The target was an acylphosphatase from Methylococcales.

Target sequence: MKQHLKIYISGHVQGVFFRVSTQKKANRFGITGWVRNCADGRVEIDASGEQTDMEEFINWCHQGPNSAQVSHVSTQPLPDAIASRHFKIH

Starting binder sequence: EEEEEEDEEDAALAAADAKRPEGRALAAQFALAERSPEVRAIGLEEYRYLRRLRRAGRLSAWRRRHYRLYRRFFRRLRRRGIVPPD

Here is the predicted structure of the unmutated complex.
């Protein structure tokens, strides 16, 4: 089953290669979408993929790259599963 | 002169950090940035963000170490003409 989620990651998550690491992990799990740094210090992810792959991807988001300190991960389902071929860094 | 002293200190830090799993993971990301203009541009944004926090006194001791590793990497690339001056 395909899922489409908005994910917000809070903590010390900018300045640690979070976006690059997210793209690498997303590609490994077949997750498509994008990641960006928010002005408020959070990382925002738009993610689409299979349910089981998404679960593993979100589990990784709670850890992040080794240099990150993730304090909170929120997820919100979005209505449309969008077929994209890539995971982009904005 | 002050940059040269910092470079020597940062090189020692990088050598020590490379012996740690976290340090090897970060070194791999820097190696990718060296090869990929897209990753390099992202890394430069990350470095500039850390530098702003450093100047504002808002880095923890852990994050100051991390900042120094970025500083070393991007100063080396700048000296090689791969990234523009600050």
């Amino acid at each position: 089953m395909k899922q489409h989620l908005k994910i917000y990651i809070s903590g010390h998550v900018q300045g640690v290669f979070f976006r690059v690491s997210t793209q690498k992990k997303a590609n490994r799990f077949g997750i498509t979408g994008w990641v960006r740094n928010c002005a408020d210090g959070r990382v925002e992810i738009d993610a689409s993929g299979e349910q089981t792959d998404m679960e593993e991807f979100i589990n990784w988001c709670h850890q992040g790259p080794n240099s990150a300190q993730v304090s909170h991960v929120s997820t919100q389902p979005l209505p449309d599963a969008i077929a994209s071929r890539h995971f982009k860094i904005h | 002169e002050e940059e040269e002293e910092e470079d020597e200190e940062d090189a020692a830090l990088a050598a020590a950090d490379a012996k740690r799993p976290e340090g090897r993971a970060l070194a791999a990301q820097f190696a990718l940035a060296e090869r990929s203009p897209e990753v390099r541009a992202i890394g430069l944004e990350e470095y500039r963000y850390l530098r702003r926090l450093r100047r504002a006194g808002r880095l923890s001791a852990w994050r100051r170490r991390h900042y120094r590793l970025y500083r070393r990497f991007f100063r080396r690339l700048r000296r090689r003409g791969i990234v523009p001056p600050d």

All structures and binding outcomes here were computed, and none was checked by experiment.

## Design 1: E46->D + Y70->F

We began with E46->D + Y70->F. On the binder's third helix, E46 hydrogen-bonded to the target backbone at G15, V16 and F17 and formed a salt bridge with target R19. Y70, on the fourth helix, rested against target F17.

Owing to this pair, the complex was predicted to strengthen, and the variant became the incumbent. D46 kept the salt bridge, the F17 backbone bond and contact with G15. F70 stayed against F17, and binder H66 gained contact with target V16. A shorter acid may have fitted the loop better, or F17 may have preferred a less polar neighbor; the effects were not separated.

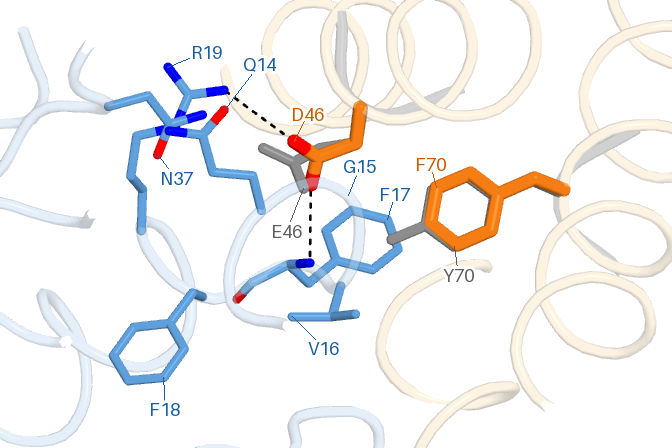
E46->D + Y70->F near target G15, F17 and R19, with old side chains gray, new ones orange and target residues blue. In every panel, a dashed line is a polar contact in that particular model; some don't hold up in repeat predictions, and the text doesn't count them.

## Design 2: H66->Y

H66->Y replaced a fourth-helix histidine that touched target V16 and hydrogen-bonded to the G15 backbone.

Predicted binding after the substitution remained comparable, so the incumbent stayed. The tyrosine leaned on target S67 instead, suggesting that the histidine's contacts were replaceable.

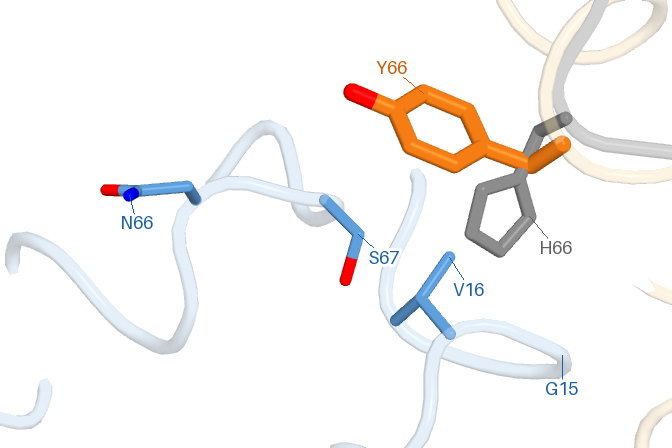
H66->Y beside target G15, V16 and S67.

## Design 3: I42->F

Next came I42->F, on the third helix, where the isoleucine lay against target V20 and I89.

In silico, this lowered affinity, and it was dropped. Phenylalanine reached the same partners, while binder H66 lost touch with V16. Perhaps the rigid ring suited this aliphatic patch less well and nudged the binder aside.

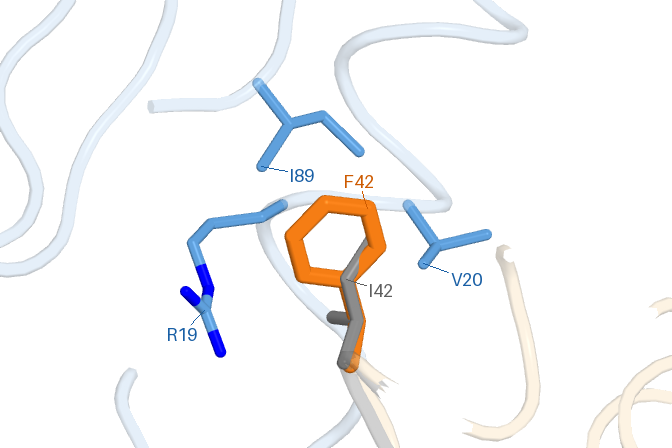
I42->F with target V20 and I89.

## Design 4: W62->R

W62->R changed a fourth-helix tryptophan lying across target S67 and Q69.

Against the incumbent, the predicted advantage went to the variant, which took its place. Arginine kept the Q69 contact and hydrogen-bonded to the backbone of target N66 and S67. Binder L26 gained contact with S67, while H66 lost V16. A flexible hydrogen-bond donor probably suited this polar loop better than a bulky ring.

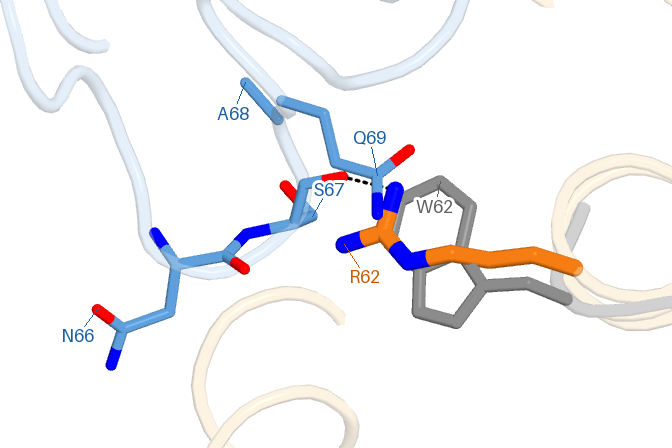
W62->R along target N66, S67 and Q69.

## Design 5: L26->E

On the second helix, L26->E put an acid where leucine had been touching target S67.

As I read the prediction, this was a loss for binding, and it was not kept. E26 hydrogen-bonded to S67, and binder R62 to target Q69. Those bonds may not have repaid the cost of stripping water from a charge so near the target's nonpolar V16 and F17.

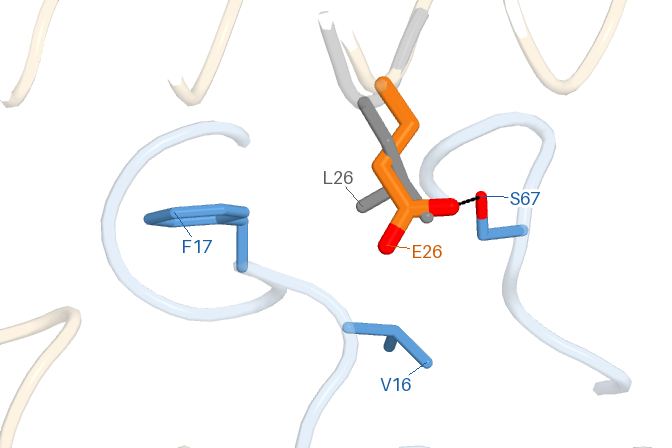
L26->E near target V16, F17 and S67.

## Design 6: S60->H

S60->H enlarged a binder loop residue that only grazed target H12.

Owing to this substitution, the modeled complex weakened sharply, and the incumbent stood. The variant could not be placed reliably on the target. So faint an original contact did not explain that, though the serine may have helped shape the binder's own loop.

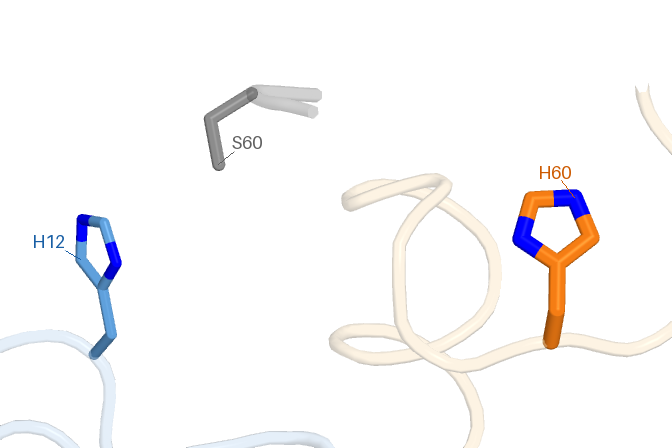
S60->H near target H12, with the variant laid onto the earlier design's pose.

## Design 7: E22->R + L26->F

E22->R + L26->F altered the second helix, where E22 touched target N66 and L26 touched target S67.

Computed binding remained comparable, and neither substitution was carried forward. R22 still met N66 despite the reversed charge, and F26 spread over V16, F17 and S67. Position 26 apparently had room for a larger nonpolar group, but the wider contact brought this pair no net gain.

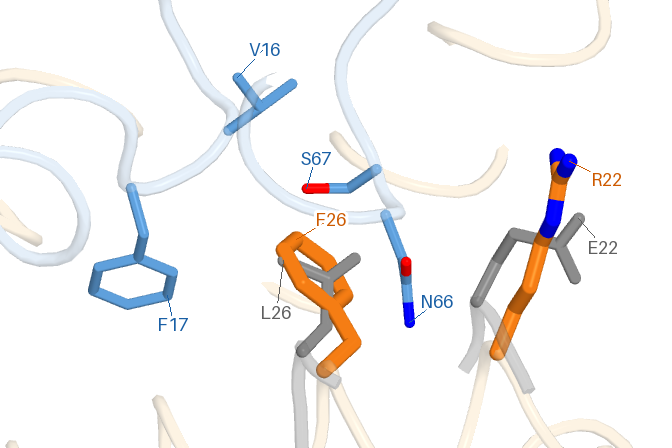
E22->R + L26->F facing target V16, F17, N66 and S67.

## Design 8: D46->Q + R63->E

Then came D46->Q + R63->E. Binder D46 engaged target G15, the F17 backbone and R19. R63, on the fourth helix, lay against target H12 and hydrogen-bonded to the Q14 backbone.

In silico, affinity fell steeply, and the pair was discarded. No dependable binding arrangement emerged. Neutral glutamine could not form the salt bridge to R19, a plausible cause, but the charge reversal at 63 may also have contributed.

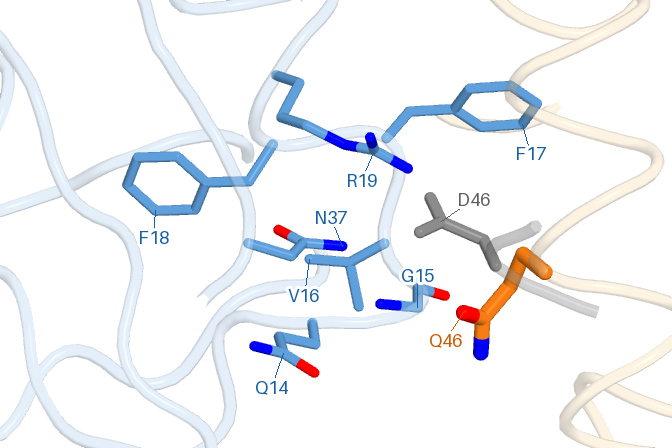
D46->Q at the target loop from Q14 to R19.

## Design 9: L32->A + R63->L

In L32->A + R63->L, the second-helix leucine had only brushed target V20 and K24, while R63 had engaged target H12 and the Q14 backbone.

Against the incumbent, the prediction was a tie, so nothing changed hands. A32 made no lasting contact, and L63 kept H12 without the hydrogen bond. Elsewhere, binder Y49 and H66 gained contacts around target G15 and V16, while L26 and R62 lost links to S67, and F70 to G15. These shifts may have offset one another.

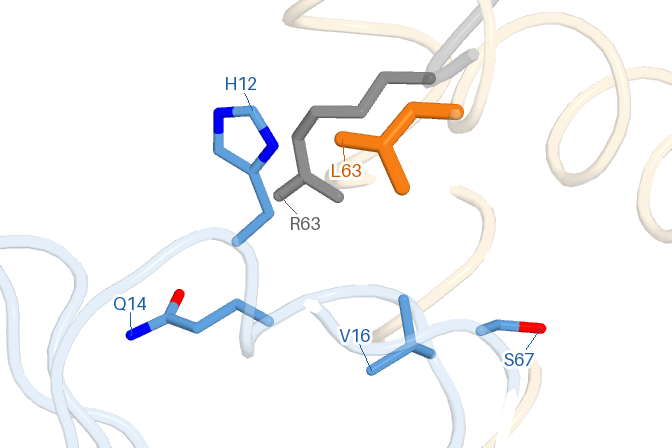
R63->L beside target H12 and Q14.

## Design 10: F30->L

F30->L removed a second-helix ring that sat against target F17.

To my eye, the modeled result was a non-event for binding, and the incumbent remained. Leucine still covered F17, although binder E22 lost contact with target N66. Nonpolar contact seemed sufficient here, with no need for an aromatic ring.

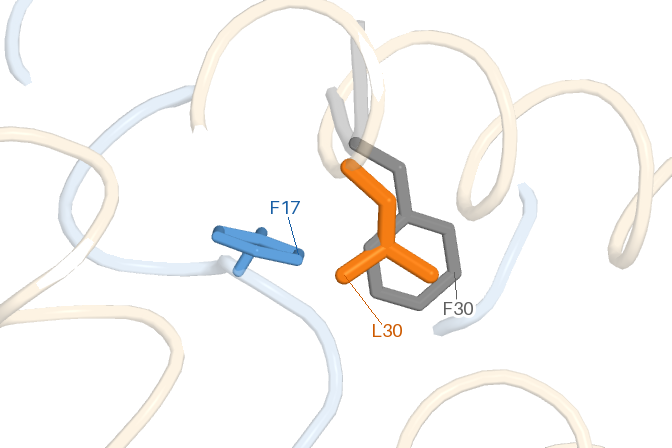
F30->L against target F17.

## Design 11: Q29->W + D46->F

Q29->W + D46->F introduced two aromatics. On the binder's second helix, Q29 touched target F17 and hydrogen-bonded to S21, while D46 held the F17 backbone and R19.

Owing to these substitutions, the complex was predicted to weaken greatly, and both were dropped. The binder's position became uncertain. Each swap traded a polar partner for bulk, and this design alone could not apportion the blame.

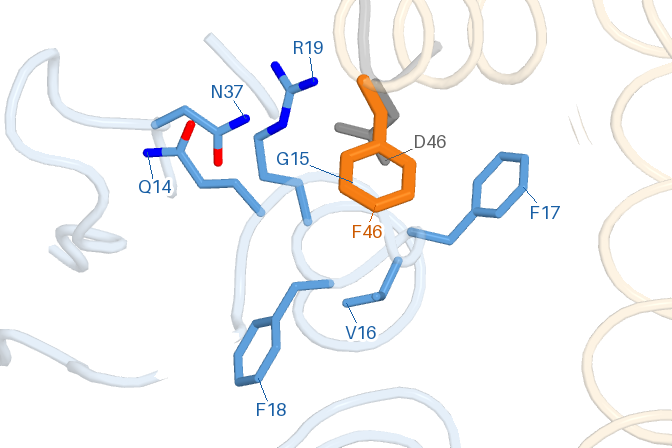
D46->F near target G15, F17 and R19, with the variant laid onto the earlier design's pose.

## Design 12: L50->A

L50->A shortened a third-helix leucine that pressed against target G15.

Predicted binding deteriorated badly, so the leucine stayed. Alanine scarcely reached G15, binder F70 lost that residue too, and L26 and R62 lost links to target S67. Glycine has no side chain to offer, so the binder probably had to supply the bulk that seated this loop.

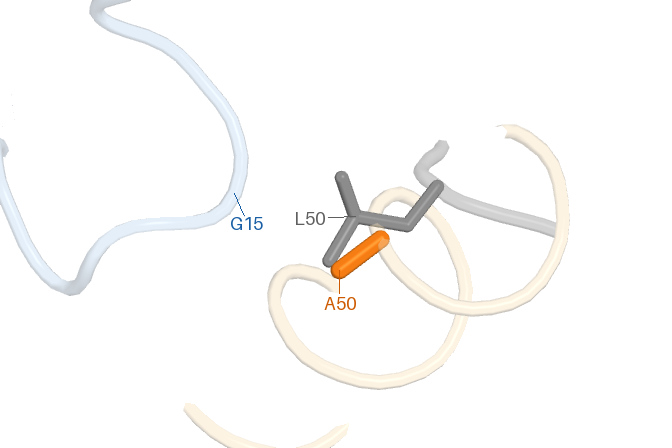
L50->A opposite target G15.

## Design 13: D46->F

Here D46->F was made alone, replacing the binder acid that contacted target G15, the F17 backbone and R19.

In silico, it lowered affinity drastically and was rejected. No convincing complex formed, so this substitution was damaging even without Q29->W. The ring could neither accept the backbone hydrogen bond nor pair with R19, and it probably crowded the loop as well.

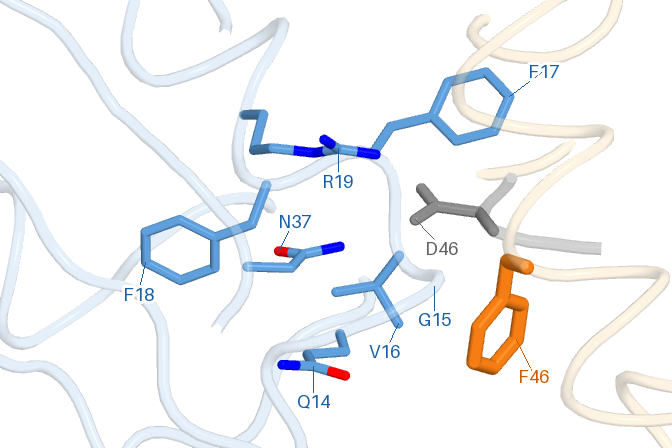
D46->F with target G15, F17 and R19.

## Design 14: Y49->S

Y49->S trimmed a third-helix tyrosine that lay along target Q14.

Against the incumbent, the variant was at a large predicted disadvantage and was set aside. Serine made no sustained contact with the target, and binder L26 lost S67. The tyrosine's broad surface had likely helped brace the loop.

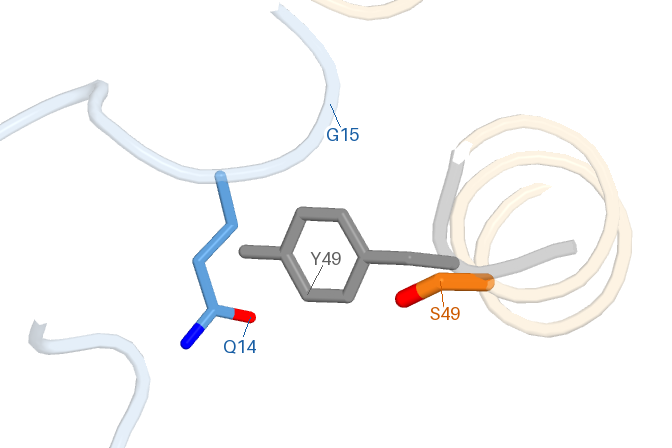
Y49->S near target Q14 and G15.

## Design 15: L32->E + R63->Q

L32->E + R63->Q revisited the binder leucine that skimmed target V20 and K24 and the arginine that met target H12 and the Q14 backbone.

The way I saw it, the computed result was a gain for binding, and this became the incumbent. E32 formed a salt bridge with K24. Q63 kept H12 without the backbone bond, and binder E22 lost target N66. Since the alanine and leucine pair had only tied, the new salt bridge was an appealing explanation, but neither substitution was tested alone.

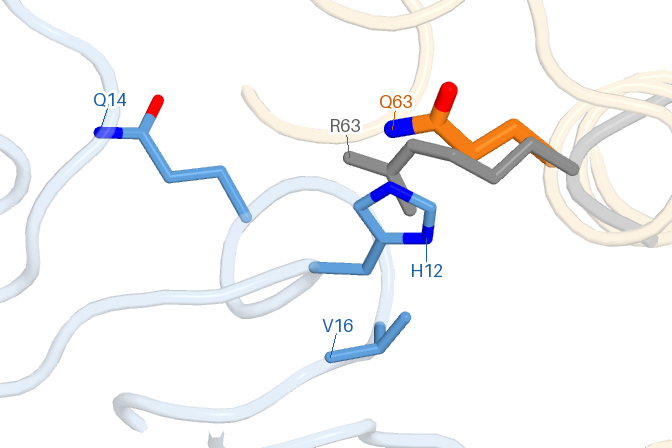
R63->Q beside target H12 and Q14.

## Design 16: D46->G

D46->G removed the binder side chain that engaged target G15, the F17 backbone and R19.

Owing to this substitution, the modeled complex weakened, and the aspartate was retained. Glycine hardly met G15 and made neither polar interaction. Binder V39 gained contact with F17, while L26 lost V16. The penalty was smaller than with phenylalanine, perhaps because a gap was easier to accommodate than a ring.

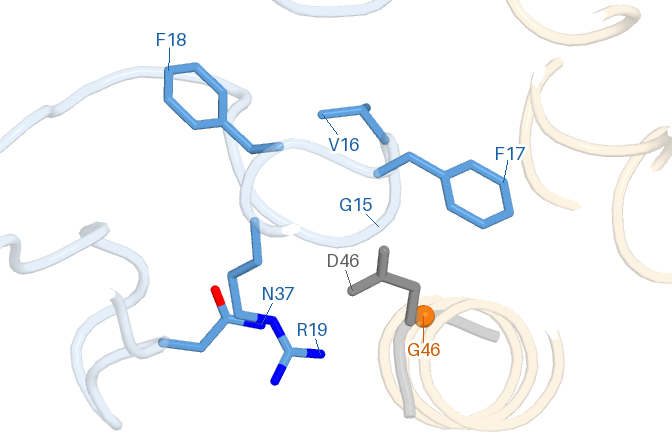
D46->G near target G15, F17 and R19.

## Design 17: I42->L + D46->T

I42->L + D46->T changed the binder's third helix, where I42 met target V20 and I89, and D46 met G15, the F17 backbone and R19.

Predicted binding deteriorated severely, and the incumbent held. The variant had no trustworthy placement. Losing the acid fitted the earlier results at 46, though a contribution from leucine could not be excluded.

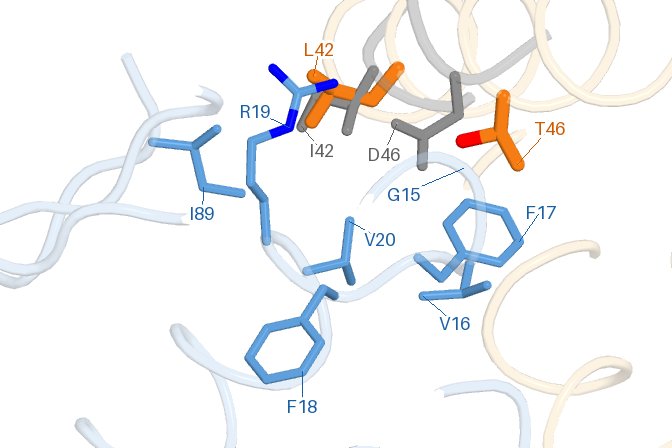
I42->L + D46->T near target F17, R19, V20 and I89.

## What the predictions favored

The best design overall was design 15, carrying L32->E + E46->D + W62->R + R63->Q + Y70->F. It was predicted to bind far better than the start, with a confidently modeled interface.

Final binder sequence: EEEEEEDEEDAALAAADAKRPEGRALAAQFAEAERSPEVRAIGLEDYRYLRRLRRAGRLSARQRRHYRLFRRFFRRLRRRGIVPPD

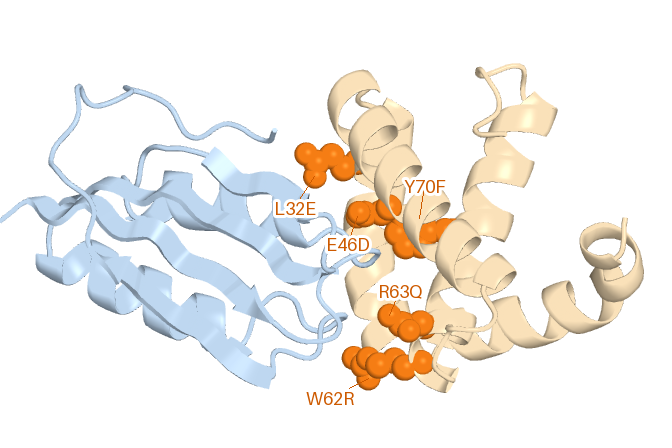
The final complex, with the target pale blue, the binder pale orange and side chains that differ from the start as orange spheres.

The predictions favored a binder built around the target loop from Q14 to R19. At its center was an acid at binder position 46, aspartate in the best design, engaging the F17 backbone and R19, with binder E45 also pairing with R19. Large side chains at 49 and 50 covered target Q14 and G15. Nonpolar residues at 26, 30 and 70 surrounded target F17, alongside Q29, which bonded to S21. Against target V20 and I89, isoleucine at 42 was preferred to phenylalanine.

At the edges, the models favored arginine at 62 for the backbone of target N66 and S67. An acid at 32 facing target K24 and glutamine at 63 beside H12 were supported only as a pair. Binder positions 22, 30 and 66 appeared more forgiving. The changes to avoid, on these predictions, were removing the acid at 46, shrinking 49 or 50, and placing glutamate at 26 or histidine at 60.